Q: A lysine on a loop of the target, a DUF3047 domain-containing protein from Paracoccaceae, faces acidic side chains on a 69-residue minibinder.

The target sequence is: MIKAKLISLLMFLCSWTYIAADQVDFSDGWREQRFSLFSSNEFEPSGEILGIGSDGTVSMFWSRLPARLWGSNQARWDWEVTSSVPPTDLTLKGGDDRNLSVYFVFMPETSIPAANAKLTDLLGDDSARILMYVWGGNHMRGDILPTPYLNELGRTLILRPASTGQASERVNLRTDFQRAFGTEPTGLVGIAISADSDDTDTQIRARVSNLRIETAR

The starting binder is: MTKRVRLYAAIVKNLLIAKNAAKVLRDNSGGEVAAAYEKIVDALDYLIIIYAYEVMRHEDDPPTEDDEQ

Backbone model:
């Protein structure tokens, strides 16, 4: 009798009923990184809501994730764009304005201590991998593109072409990482959100809300 | 590479040297001194990204007449 296999199957099925999730609080532990000394986006964090204004500007709002979330493999969020940049070619440097980008940063847990890693420590490490989910550009939902400034470390995944509106997103980070990079994901150590209107000298009005980081099977 | 890009790259190089030195001083200090070096490391990290971005966005720009000097 294969009682050990049956017990293992039952334990496996029971573990499928547990989902760990964490709601992001944009007012806690998030920091802005500029790409210019004298200009930046306007980020307005308020709990689970992040308001975003971009007026011919670009900057990033980012946070490290605590170690308990490094095994996460799904994310959900709502986003809204009420003023949009025009459609652009996101494969080019200097012409790649886009409404919103949500970045998921992965790296081997042994490469960087979680508590004191700096942004250059994360982005300068050749073992880092970045999935960038985009609302913007002249591409189609589901397209996977190179990310000009990240070379082999980043891939752009199109969720919505340039437009206004609102949507709810749910992404499978494991599946998307494997499609983008061909391997199993490493630890999810950070997230960032940006808006980019500095090349078209246009205005973005947007928000991201209800960002959740989840583990599912 | 243009003269402007070379100057930005030089800034990045020297900021990295300063950041690495500040990290060593932080790690060999305690209390308020270590906290002060932590702030210095954070400020240098922030600036490195700004100037590195300028290098990356302009590294393929054609030279100007000033660059030919």
């Amino acid at each position: 009798m294969i009682k050990a296999k049956l017990i293992s199957l039952l334990m496996f099925l029971c573990s499928w009923t547990y989902i760990a999730a964490d709601q992001v609080d944009f007012s806690d532990g998030w920091r802005e990184q500029r790409f210019s000394l004298f200009s930046s986006n306007e980020f307005e964090p308020s709990g689970e809501i992040l308001g975003i204004g971009s007026d011919g500007t670009v900057s990033m709002f980012w946070s490290r994730l605590p170690a308990r979330l490094w095994g996460s493999n799904q994310a959900r969020w709502d986003w809204e764009v009420t003023s949009s940049v025009p459609p652009t070619d996101l494969t080019l440097k200097g012409g790649d304005d886009r409404n919103l980008s949500v970045y998921f940063v992965f790296m081997p847990e042994t490469s960087i201590p979680a508590a004191n890693a700096k942004l250059t420590d994360l982005l300068g490490d050749d073992s880092a991998r970045i999935l960038m989910y985009v609302w913007g550009g002249n591409h189609m939902r589901g397209d996977i593109l190179p990310t000009p400034y990240l070379n082999e470390l980043g891939r752009t995944l199109i969720l919505r072409p340039a437009s206004t509106g609102q949507a709810s997103e749910r992404v499978n980070l494991r599946t998307d990482f494997q499609r983008a990079f061909g391997t199993e994901p490493t630890g999810l150590v950070g997230i960032a959100i940006s808006a980019d209107s500095d090349d078209t000298d246009t205005q973005i009005r947007a928000r991201v809300s209800n960002l959740r980081i989840e583990t599912a099977r | 590479m243009t003269k402007r890009v070379r100057l930005y790259a030089a800034i990045v190089k020297n900021l990295l040297i300063a950041k690495n030195a500040a990290k060593v001083l932080r790690d060999n200090s305690g209390g308020e001194v270590a906290a002060a070096y932590e702030k210095i490391v954070d400020a240098l990290d922030y600036l490195i990204i700004i100037y590195a971005y300028e290098v990356m966005r302009h590294e393929d720009d054609p030279p100007t007449e000033d660059d030919e000097q």

How do the two meet?

A: That lysine is K118. The binder's second helix runs past it and past target F35 and Y149, while its first helix reaches target T120 and D121. All structures and outcomes here are computed rather than measured, with each effect judged by comparing predicted interfaces.

Q: With the starting binder as the baseline, what comes of Y to E at position 46, I to L at position 49 and I to W at position 50?

A: The modelled interaction gets much weaker. These second-helix residues originally cover the target from Q33 to L37, with I49 also reaching L119 and T120. The variant cannot be placed reliably. A disrupted nonpolar fit is plausible, but no single mutation can be blamed.

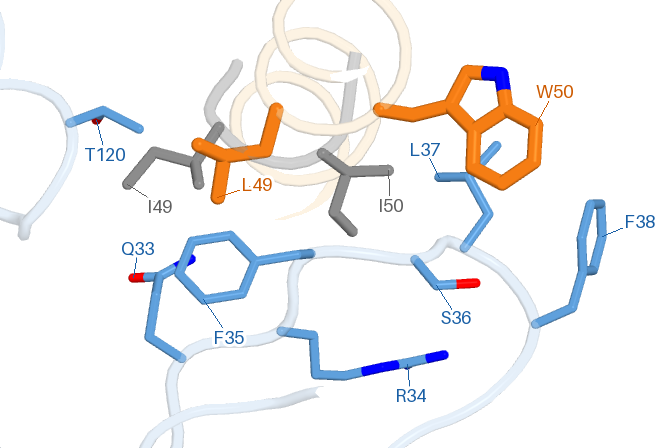
I to L at position 49 and I to W at position 50 near target Q33 to F38, with old side chains gray, new ones orange and target residues blue. Dashes in these pictures mark polar contacts in a single prediction; a bond that most other predictions lack is treated as absent in the text.

Q: What about D to Q at position 42, in the same helix?

A: It is predicted to diminish binding sharply. Binder D42 forms a salt bridge with target K118, and with glutamine no dependable arrangement emerges. Glutamine is longer and neutral, so charge, reach or both probably matter.

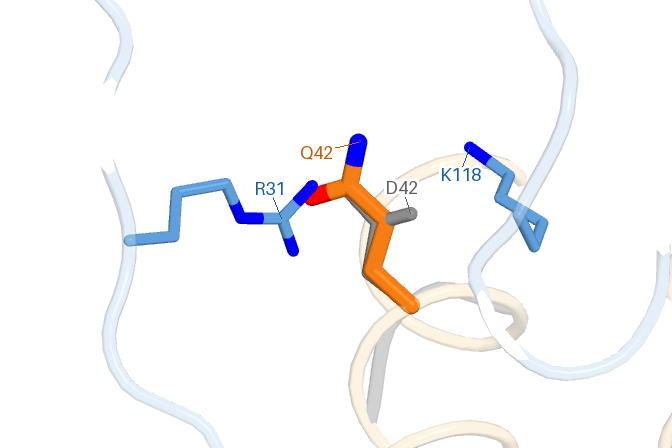
D to Q at position 42, overlaid on the baseline pose beside target R31 and K118.

Q: And L to K at position 47, I to H at position 49 and R to M at position 57?

A: This design has a far weaker modelled interaction and an uncertain position. In the baseline, binder L47 grazes target L37, I49 sits in a largely nonpolar patch, and R57 lies against target Y149 while pairing with D198. Methionine cannot keep that salt bridge and histidine may suit the patch poorly, but their effects are not separated.

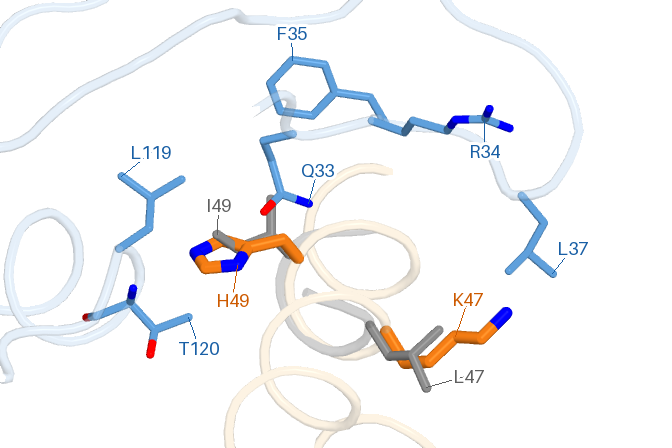
I to H at position 49 and L to K at position 47, overlaid on the baseline pose near target F35, L37 and L119.

Q: In the first helix, what does R to E at position 26 do?

A: Predicted binding is greatly diminished. Binder R26 lies near the similarly charged target K118, so an acid might seem a better partner, yet the variant finds no convincing placement. The contacts do not explain this.

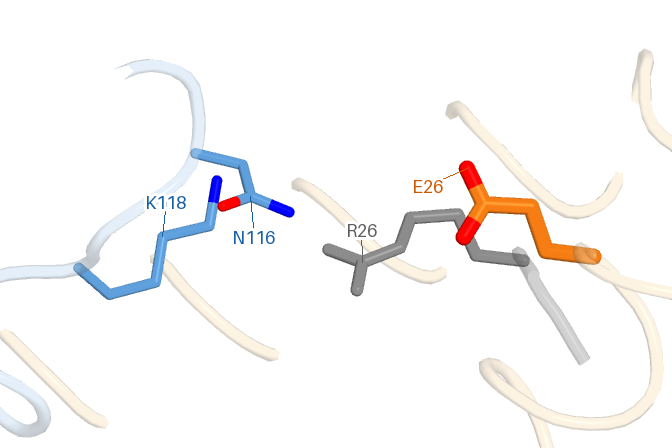
R to E at position 26, overlaid on the baseline pose near target N116 and K118.

Q: How about K to M at position 19, D to H at position 42 and M to R at position 56?

A: Together they make the modelled interaction much weaker, leaving the pose unresolved. Binder K19 ordinarily bonds to target T120 and D121, D42 pairs with K118, and the M56 backbone hydrogen-bonds to K93. Removing the charges at 19 and 42 may be responsible.

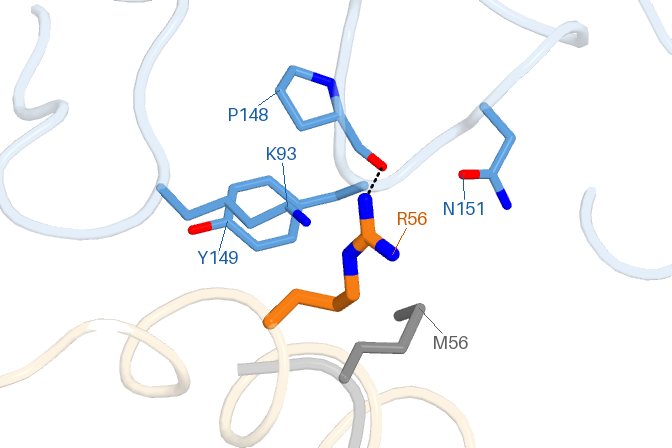
M to R at position 56, with target K93, Y149 and N151.

Q: What happens with E to Q at position 54, in the second helix?

A: The modelled interaction gets stronger, and this design becomes the baseline. Binder E54 only brushes target F35, whereas Q54 hydrogen-bonds to its backbone, perhaps because an amide can donate a hydrogen bond and a carboxylate cannot. Binder E38 also gains a hydrogen bond to target N116.

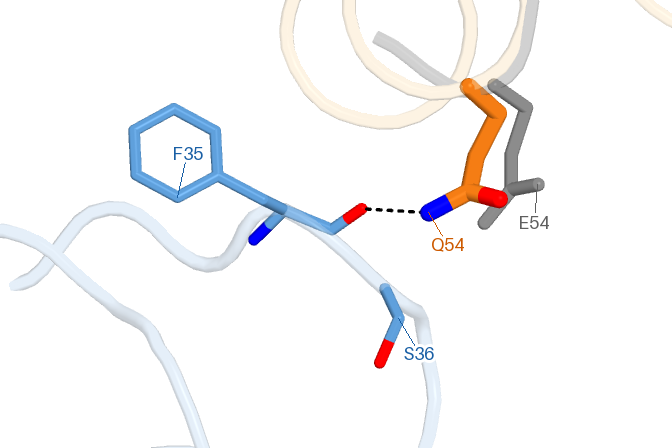
E to Q at position 54, with target F35 and S36.

Q: On that baseline, what of M to K at position 56?

A: It is predicted to boost binding and is carried forward with Q54. Near the second helix's end, K56 keeps the backbone bond to target K93 and the contact with Y149, and adds packing against K93 and a hydrogen bond to N151. These gains apparently outweigh the like charge of K93 and a lost contact between binder I50 and target L37.

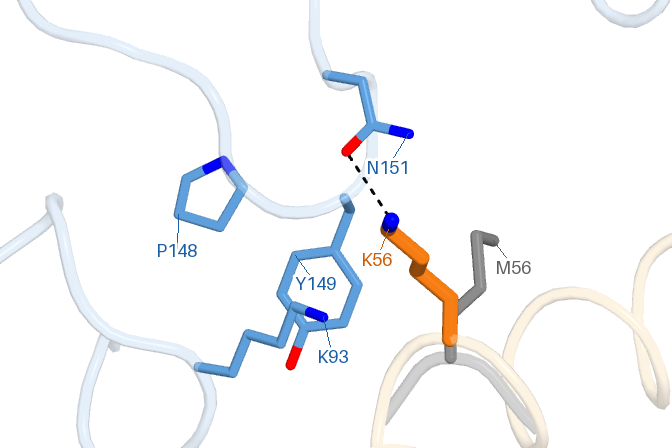
M to K at position 56, with target K93, Y149 and N151.

Q: What follows from R to G at position 26, D to E at position 42 and L to Y at position 47?

A: A much weaker modelled interaction, with no trustworthy pose. In this baseline, binder D42 bridges target R31 and K118, R26 is near K118, and L47 skims L37. Glutamate keeps the charge but may overreach, glycine may loosen the first helix, and tyrosine adds bulk. Any could contribute.

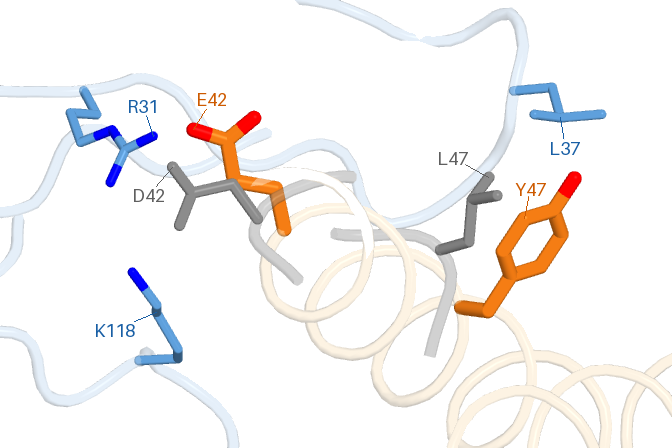
D to E at position 42 and L to Y at position 47, overlaid on the baseline pose near target R31, L37 and K118.

Q: And E to K at position 38, Y to Q at position 46 and Y to F at position 53?

A: These are predicted to diminish binding greatly. Binder E38 bonds to target N116 and K118, whereas K38 sets a positive charge beside that lysine. Binder D45 also loses its bonds to the target backbone, and I48 leaves T120. Q46 trades target R34 for hydrogen bonds to E32 and Q33, while F53 still touches F35 and Y149. Repulsion at 38 is a reasonable suspect, though not isolated.

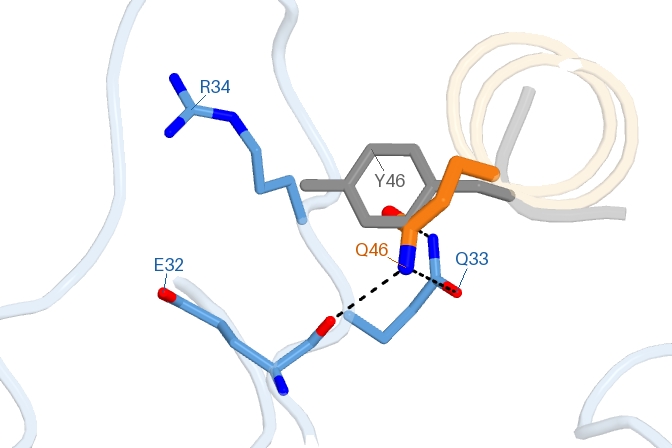
Y to Q at position 46, with target E32, Q33 and R34.

Q: What does D to Q at position 45 do alone?

A: The modelled interaction becomes far weaker. From the middle of the second helix, D45 hydrogen-bonds to the backbone of target L119 and T120 and to the T120 side chain. Q45 engages target D121 instead, and binder K19, I48 and I49 lose contacts nearby. A short carboxylate probably suits the exposed backbone amides where this target helix begins.

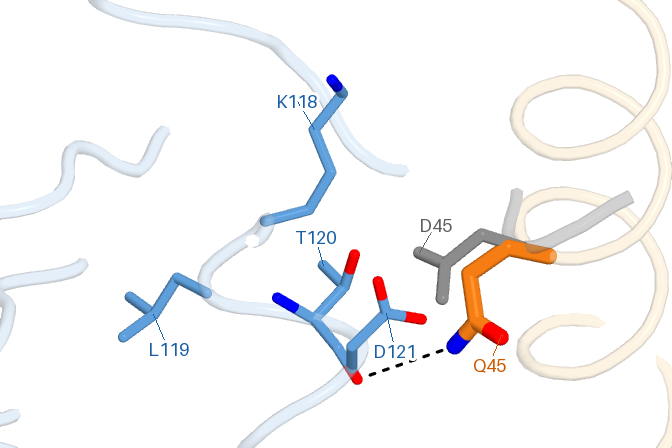
D to Q at position 45, with target K118, L119, T120 and D121.

Q: How do K to N at position 19, Y to M at position 53 and D to W at position 60 fare?

A: Predicted binding diminishes steeply, and the binder's placement is unclear. Beforehand, binder K19 hydrogen-bonds to target T120, Y53 rests on F35 and Y149, and D60, in a loop, hardly reaches K93. Those contacts do not reveal which mutation matters.

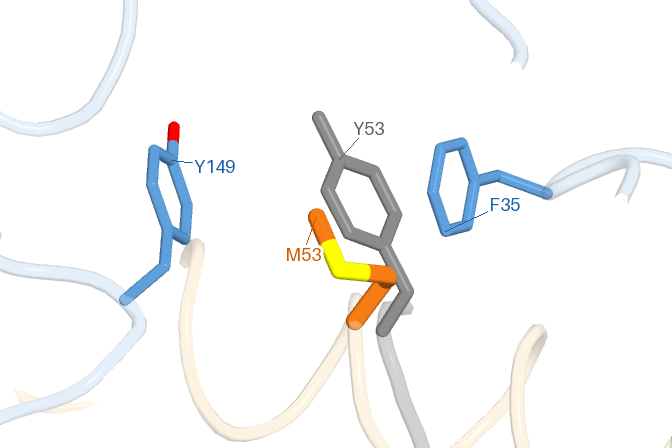
Y to M at position 53, with target F35 and Y149.

Q: What about I to S at position 49?

A: The modelled interaction gets weaker. Serine hydrogen-bonds to target Q33 and the R34 backbone but gives up isoleucine's contacts with L119 and T120, and binder D45 loses its bonds to their backbone. New contacts from binder Y46, I50 and Y53 do not compensate, suggesting that nonpolar bulk is worth more here than extra hydrogen bonds.

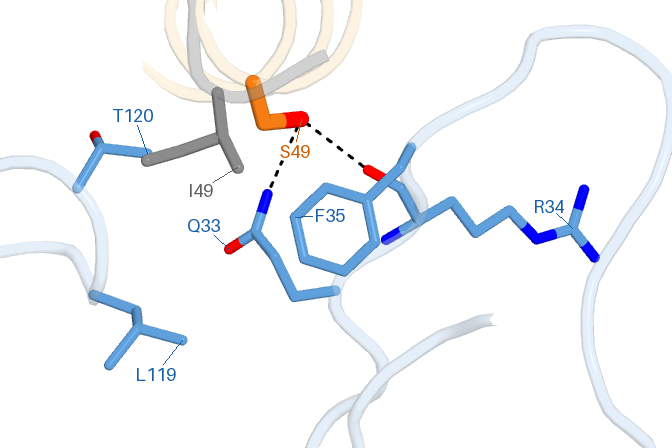
I to S at position 49, with target Q33, F35, L119 and T120.

Q: And K to F at position 19, Y to N at position 46 and Y to M at position 53?

A: The combination is predicted to boost binding, and all three enter the baseline. F19 replaces a hydrogen bond to target T120 with a ring lying across K118, T120 and D121. N46 keeps only its backbone bond to target Q33, and M53 still meets F35 and Y149. Binder I50 regains target L37, while D45 and I49 lose packing against T120. This design alone cannot apportion the credit.

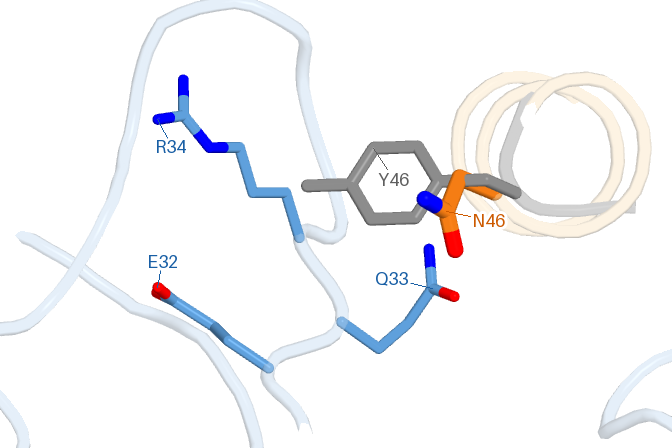
Y to N at position 46, with target E32, Q33 and R34.

Q: What if N to Y at position 46 restores that ring?

A: Predicted binding is about the same, so N46 stays. Tyrosine recovers packing against target Q33 and R34 and a hydrogen bond to R34, apparently to little benefit. Both residues bond to Q33 through their own backbone.

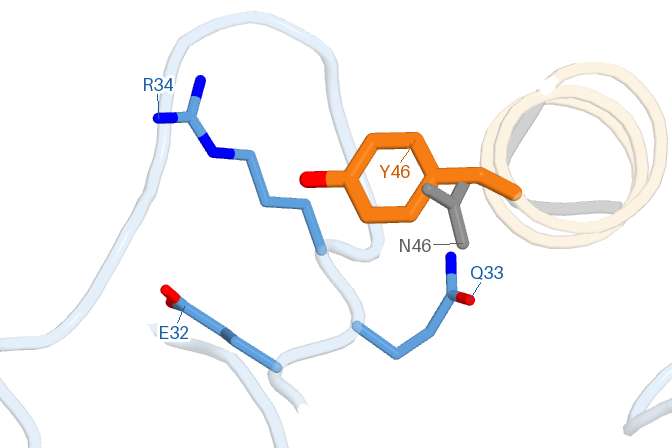
N to Y at position 46, with target E32, Q33 and R34.

Q: And M to Y at position 53?

A: The modelled interaction is essentially unchanged, and M53 stays. Either side chain offers target F35 and Y149 a broad nonpolar surface. Since neither restored tyrosine makes much difference, F19 is the likeliest source of the combined gain, although that mutation never appears alone.

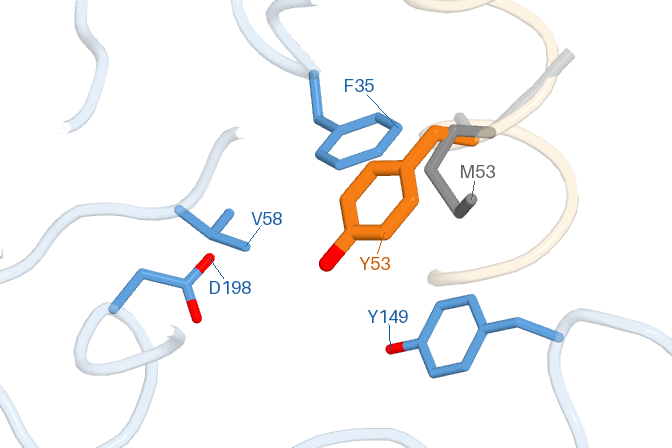
M to Y at position 53, with target F35, V58, Y149 and D198.

Q: Which design comes out best overall?

A: The one carrying F19, N46, M53, Q54 and K56. Its interface is confidently predicted, and its modelled interaction is far stronger than the starting binder's.

Its sequence is: MTKRVRLYAAIVKNLLIAFNAAKVLRDNSGGEVAAAYEKIVDALDNLIIIYAMQVKRHEDDPPTEDDEQ

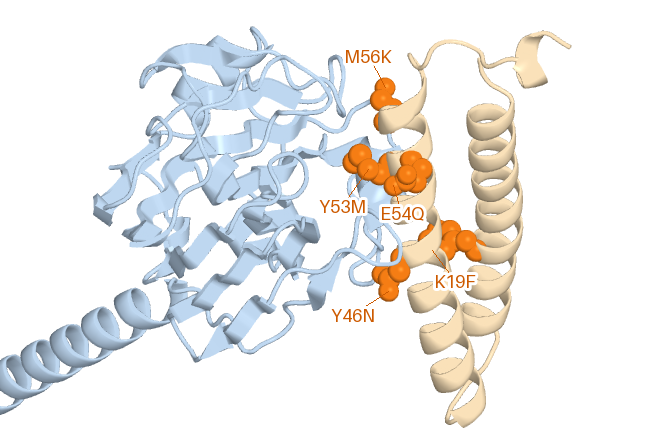
The whole final complex, with the target pale blue, the binder pale orange and side chains that differ from the start as orange spheres.

Q: What does this target want from a binder?

A: The predictions favor aspartate at binder position 42, facing target R31 and K118, and at 45, facing T120, probably supported by E38. They favor nonpolar bulk at 49, with I50 alongside covering the target's F35 loop. Glutamine at 54 and lysine at 56 add hydrogen bonds, and phenylalanine at 19 appears to suit the surface around target T120. Position 46 accepts asparagine or tyrosine, and 53 methionine or tyrosine.

They argue against glutamine at 42 or 45, serine at 49 and glutamate at 26, and, less certainly, against a positive charge at 38 beside target K118.